Interviewer: The target is a DUF3284 domain-containing protein from Ligilactobacillus.

Target sequence: MMMKVKTKLNVSAEFLYQRLIQTALDDLSQELGYQAAASELAGAKYQAGNEEYKAAVTVLAVEQNQSYHYMVELAQGQLMRSYDLKKLGANQVELVYQSQLVAKNWLAKFELAISDFFLGWLKSYNYKKLLKQLELSYSL

Starting minibinder: MRFFRLFLSYFKVFKSGDFKKLLKKLQKIFKKFLKKKFGTPENFARNFERQQQDNDAFYYLLVKLLKKKAKGDPDEEEIFKKRFKKYFRVP

This is the structural model for those sequences.
């Protein structure tokens, strides 16, 4: 199952990049006991989520103002997520977002496909709302 | 095999008025939760990826609920509804 969004946001590439990695920086810093630098993210592994939604995160790639890729180990499979940024101007960036869940087996793949058929629209709707809210926070 | 029957069980649940009302209620709870947890544009922006994690949790829990309703186990379904509300509840 894959979700891909390609869109232009009226924010700088620097603003978007920093907001994309901030949660990983916060989580890694808490695990390390000191403030992590962005250079420490590549290859980093840490636990996120809670009792109801456990997630083991592996940061795959971090390129300043250009990309942020990670993998999440979930009960239903591996979630691969990527953000790729193309600077279009001082206050405009193109984002290519991809999110793909690699299911554990063919039955899980089939069950997820059925669920996505009925509920996938909600996932896309909620994500687009988050992007809009992020864009609106720029220049405040 | 019985893949068509599995799909039909999900279809029956999704088309039910009961599920539609439940989905609207849970979406409202989730929106209220996000608003309380992050509150301001600055706090929202700093925690953008945390909200993605909450979106993932919301979607995953909905997928589980749909599956449990399709199985027709009302006791297990009620236990799961309480867990969902507890996860996204604000005191």

All structures and binding effects here are computed estimates, untested by experiment.

The first design replaces binder Q with N at position 27 and Y with R at position 59. Q27 hydrogen-bonds to target N126; Y59 bonds to target D116 and lies against L119 and K123. Is predicted binding weaker?

Designer: Yes, far weaker. N27 only grazes target W121, while R59 meets L112 and salt-bridges D116. Losing either the hydrogen bond or the aromatic packing could be responsible.

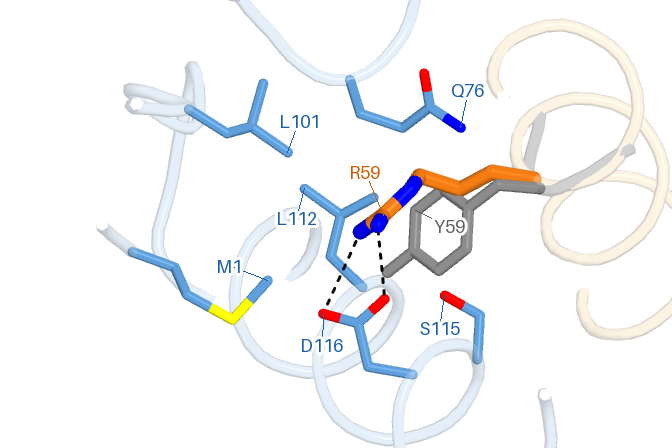
Y to R at position 59 (old side chain gray, new orange, target residues blue), with the old binder overlaid on the new pose near target L112 and D116. Throughout, dashed lines are the polar contacts of just the one model drawn; only those that persist from model to model count as bonds in the text.

Interviewer: Binder D56 touches target Y53 and salt-bridges R81. Does D to N at position 56 leave predicted binding intact?

Designer: No, it impairs it. N56 hardly reaches target L79 and R81. The shape is similar, so the missing negative charge probably matters.

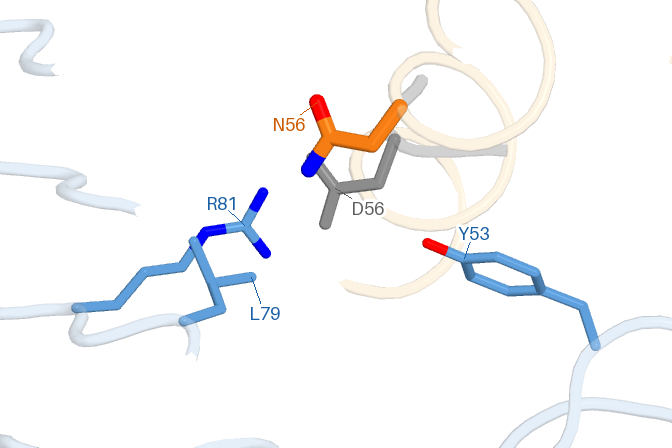
D to N at position 56, with target Y53, L79 and R81.

Interviewer: Binder A45 brushes target R19, L134 and S137. With A to K at position 45, is the hold expected to be as good?

Designer: No, much poorer, and no reliable pose emerges. Lysine may be too long here, or be repelled by target R19.

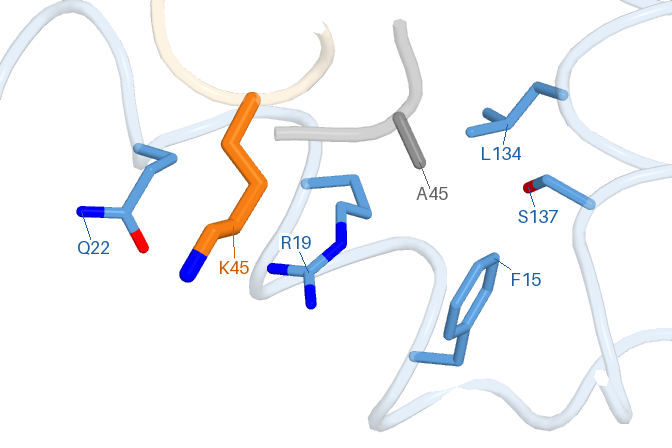
A to K at position 45, overlaid on the earlier pose near target R19, L134 and S137.

Interviewer: Binder R83 salt-bridges target E52. True or false: R to Y at position 83 would improve predicted binding.

Designer: False, it would underperform. Y83 finds no stable partner on the target, suggesting that the charge pair is useful.

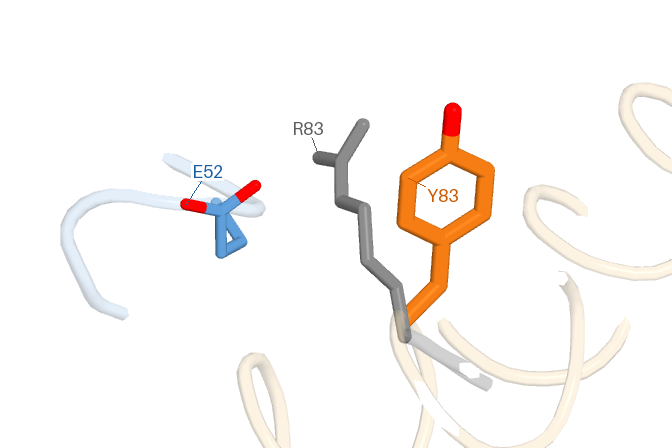
R to Y at position 83, with target E52.

Interviewer: Take E to A at position 42 and F to L at position 48. Binder E42 has no lasting contact; F48 nestles among target L20, L130, L131 and L134. Does predicted binding rise?

Designer: No, it stays about flat. A42 remains unengaged, and L48 touches target R19, L20 and L130, so a smaller hydrophobe seems tolerable. The starting design remains the current lead.

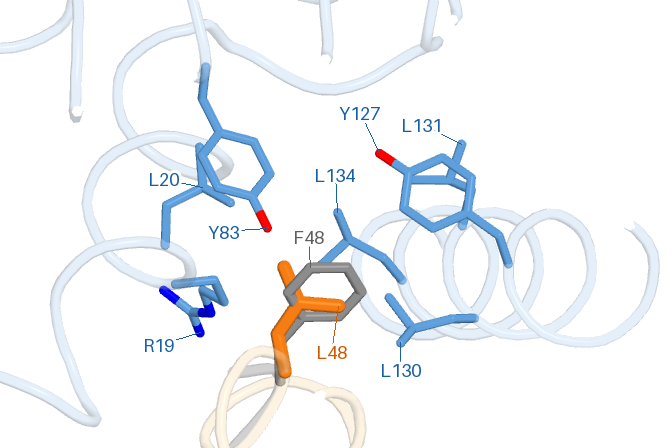
F to L at position 48, with target R19, L20, L130, L131 and L134.

Interviewer: Binder F44 rests on target L130, Q133 and L134. Does the model favor or disfavor F to Q at position 44?

Designer: It favors it, and this becomes the current lead. Q44 merely skims target Q133, but binder F48 adds contacts with target Y83 and Y127. Removing one ring may let its neighbor settle better.

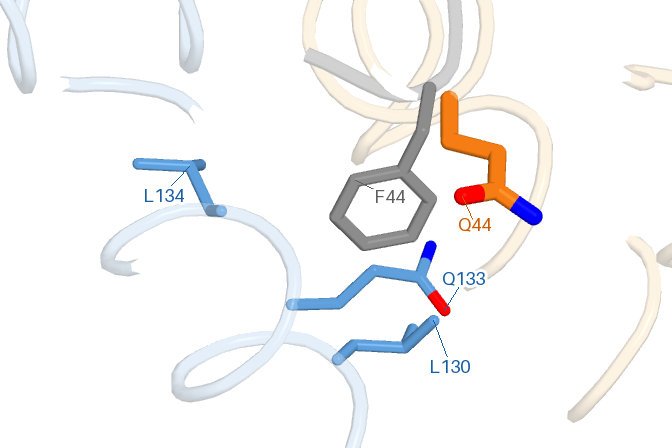
F to Q at position 44, with target L130, Q133 and L134.

Interviewer: Now Q to V at position 52 and A to Y at position 57. Binder Q52 hydrogen-bonds to target Y83 and Y97 and touches L130; binder A57 touches target Y53. Is predicted binding weaker than the current lead's?

Designer: No, stronger, and both replacements join the current lead. V52 packs against target Y127, while Y57 keeps the Y53 contact and hydrogen-bonds to target E52. Either the nonpolar fit or the longer reach could help.

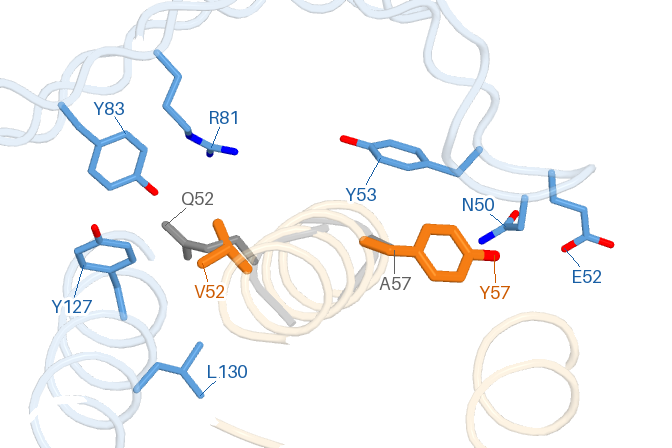
Q to V at position 52 and A to Y at position 57, with target E52, Y53 and Y127.

Interviewer: Binder F7 covers target F117 and F118, and binder L62 grazes target L119 and L122. Do F to M at position 7 and L to K at position 62 leave predicted binding intact?

Designer: No, they impair it severely. M7 shifts to target I114, and K62 lies against L122. Lost aromatic packing or a charge beside leucines could explain it.

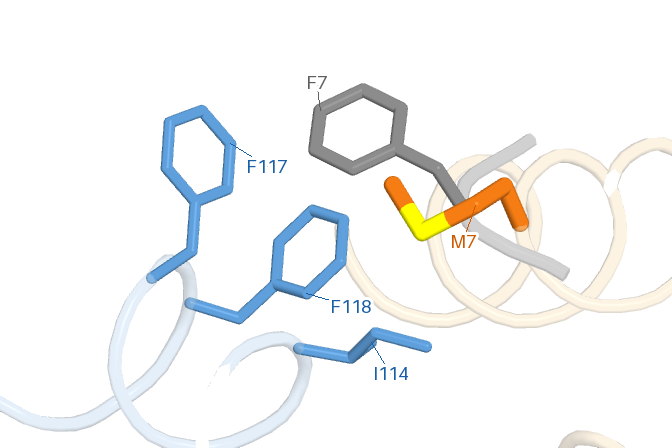
F to M at position 7, with target I114, F117 and F118.

Interviewer: Binder F14 contacts target F118, and binder L34 just reaches target L130. With F to L at position 14 and L to Y at position 34, is the modeled hold as good?

Designer: No, it is poorer. L14 touches target F118 and L119, and Y34 meets L130, but binder F7, Y10 and F19 lose hydrophobic contacts, which may outweigh those gains.

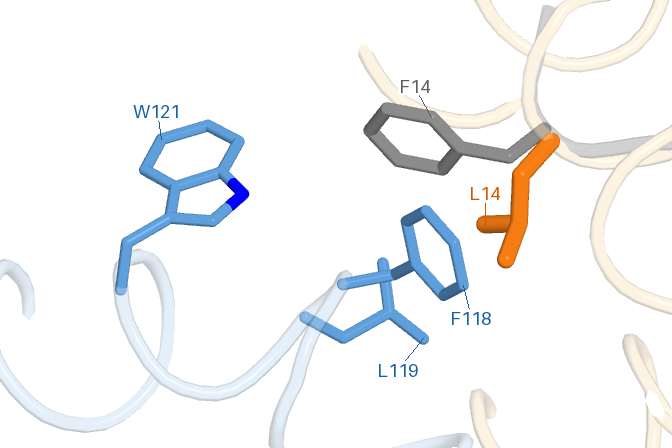
F to L at position 14, with target F118, L119 and W121.

Interviewer: Binder R5 has no consistent target contact. True or false: R to K at position 5 would beat the current lead in predicted binding.

Designer: False, they would roughly tie. K5 keeps the charge and likewise stays clear of the target.

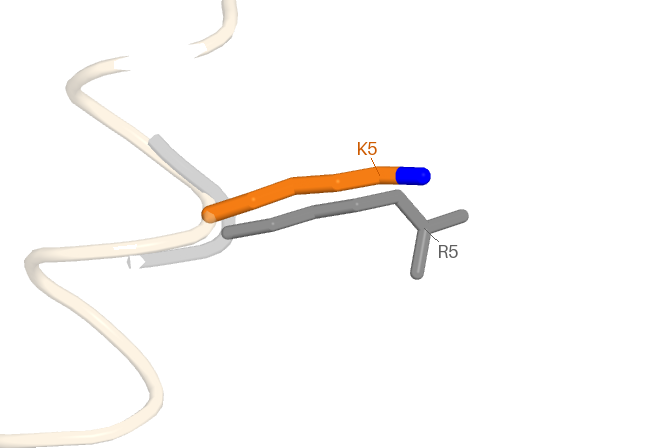
R to K at position 5, with no target residue close enough to draw.

Interviewer: Consider F to I at position 30 and E to R at position 49. Binder F30 touches target N126; E49 contacts target L20 and T23 and hydrogen-bonds to Y70 and Y83. Does predicted binding rise?

Designer: No, it falls. I30 loses contact, and R49 keeps the bond to target Y70 but not Y83. A carboxylate may suit the paired hydroxyls better, though either replacement could be costly.

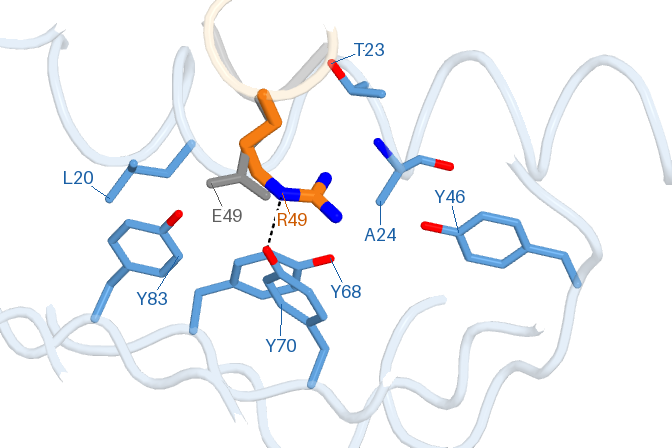
E to R at position 49, with target L20, Y68, Y70 and Y83.

Interviewer: Binder E49 bonds to those tyrosines, and binder Y60 leans on target Y53 and Q76. How does the model judge E to P at position 49 with Y to L at position 60?

Designer: It disfavors them. P49 touches target L20 and T23 without either hydrogen bond, and L60 makes only glancing contacts. Proline may also distort the helix, since binder R46 loses its salt bridge to target D26.

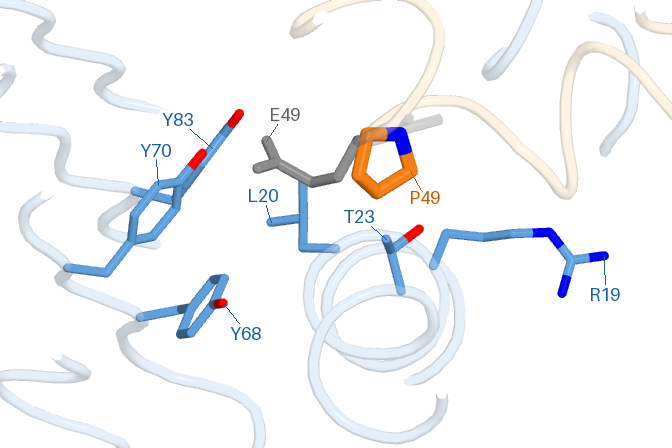
E to P at position 49, with target L20, T23, Y70 and Y83.

Interviewer: Binder P41 lightly touches target S137. Is P to L at position 41 expected to bind less well?

Designer: Yes, far less well. The binder adopts another pose, with L41 against target L74, Q76, G77 and L101. Proline may help shape the start of the third helix.

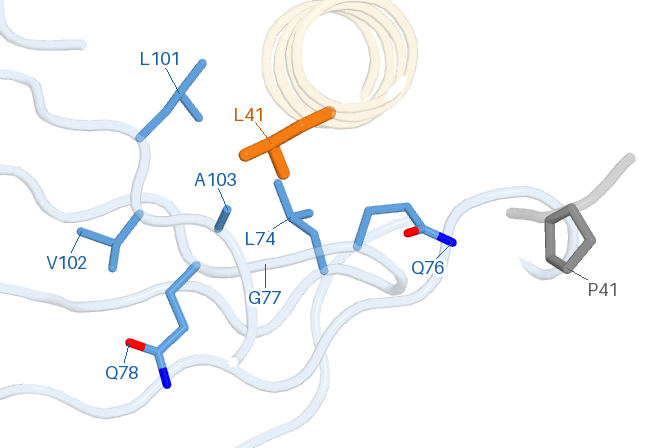
P to L at position 41, with the old binder overlaid on the new pose near target L74, Q76 and L101.

Interviewer: Does F to M at position 7 alone, replacing the ring against target F117 and F118, leave predicted binding intact?

Designer: Yes, essentially untouched, and the current lead stands. M7 covers target I114, F117 and F118. The earlier large loss therefore probably arises from binder K62, alone or in combination.

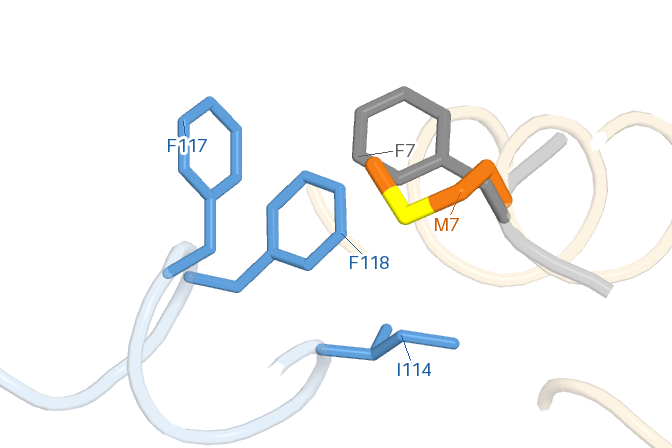
F to M at position 7, with target I114, F117 and F118.

Interviewer: Try F to L at position 14 with Q to L at position 27. Binder F14 contacts target F118; Q27 touches target L122 and hydrogen-bonds to N126. Is the predicted hold as good?

Designer: No, it weakens. Both leucines keep the packing, but the hydrogen bond goes, and binder F19 and L23 leave target L119. Both designs with L14 do worse, though neither isolates it.

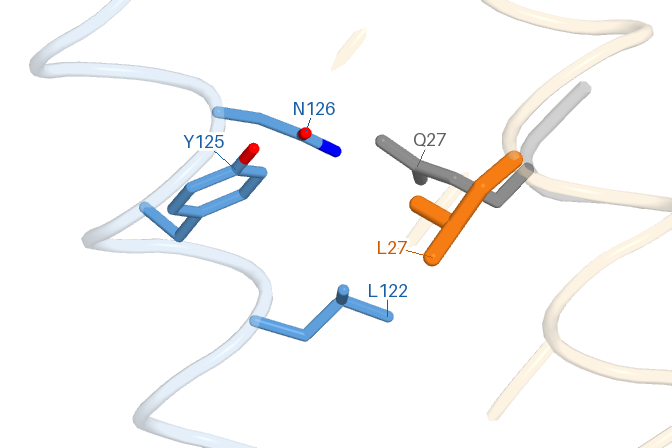
Q to L at position 27, with target L122, Y125 and N126.

Interviewer: Binder F11 also sits on target F118. True or false: F to V at position 11 would improve predicted binding.

Designer: False, it is about level. V11 still reaches target F118, so a ring appears unnecessary here.

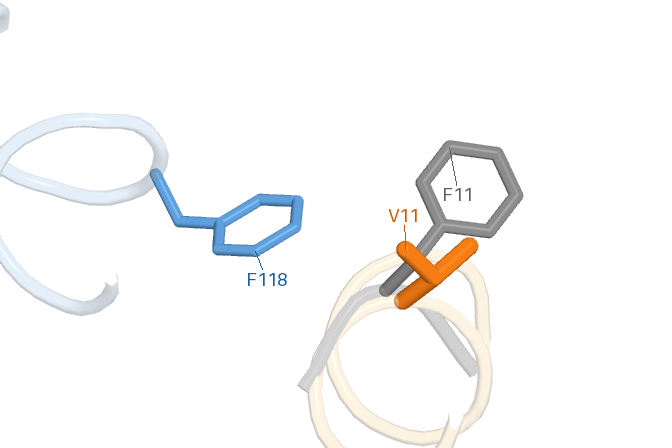
F to V at position 11, with target F118.

Interviewer: Binder Y10 packs against target I114 and F118, while binder Q44 skims target Q133. Does predicted binding rise after Y to D at position 10 and Q to P at position 44?

Designer: No, it falls sharply. Neither new residue keeps a stable contact, and binder L6, F7 and F14 lose packing. A charge facing hydrophobic surface and a proline within a helix are both plausible causes.

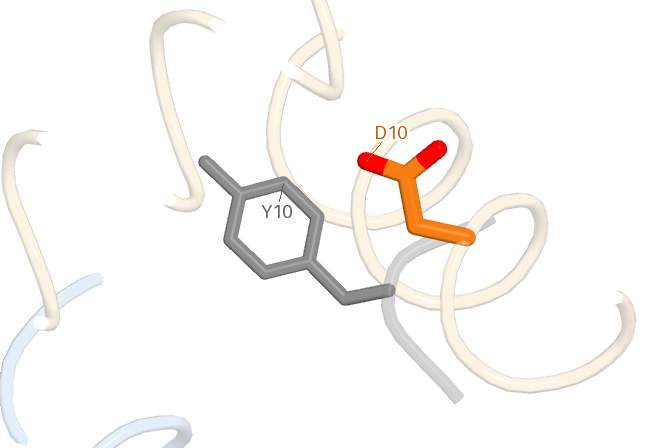
Y to D at position 10, with the old binder overlaid on the new pose and no target residue close enough to draw.

Interviewer: Binder K31 lies near the like-charged target K129. Binder Y59 contacts target M1, L119, G120 and K123 and bonds to D116. Does the model favor K to F at position 31 with Y to Q at position 59?

Designer: It strongly disfavors them, giving no trustworthy pose. Both designs lacking Y59 fare badly, suggesting its ring matters, although each carries another replacement.

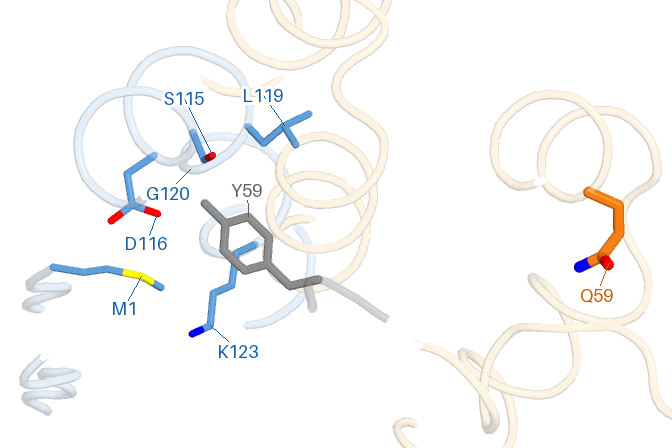
Y to Q at position 59, overlaid on the earlier pose near target D116, L119 and K123.

Interviewer: Which design is best overall?

Designer: The one carrying F to Q at position 44, Q to V at position 52 and A to Y at position 57. It has a confidently modeled interface and far better predicted binding than the start.

Its sequence: MRFFRLFLSYFKVFKSGDFKKLLKKLQKIFKKFLKKKFGTPENQARNFERQVQDNDYFYYLLVKLLKKKAKGDPDEEEIFKKRFKKYFRVP

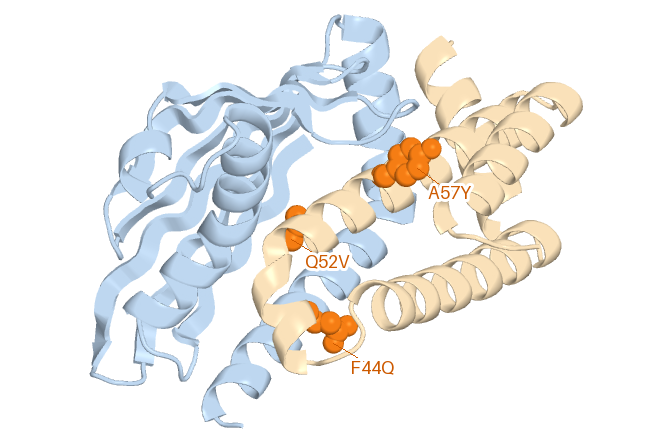
The final complex, with the target pale blue, the binder pale orange and the changed side chains as orange spheres.

Interviewer: What does this target want from a binder?

Designer: The predictions favor hydrophobic side chains at binder positions 7, 10, 11 and 14 around target F118, with methionine acceptable at 7 and valine at 11. The third helix does well with a hydrophobe at 48 among the target's leucines, glutamine at 44, and valine at 52 paired with tyrosine at 57.

They also favor binder D56 and R83 for salt bridges to target R81 and E52. Less certainly, they support binder E49 for the target's paired tyrosines, Q27 for target N126, and Y59 beside target D116.

They argue against lysine at binder position 45 and leucine at 41 and, from paired replacements only, against charges at 10 or 62 and prolines at 44 or 49.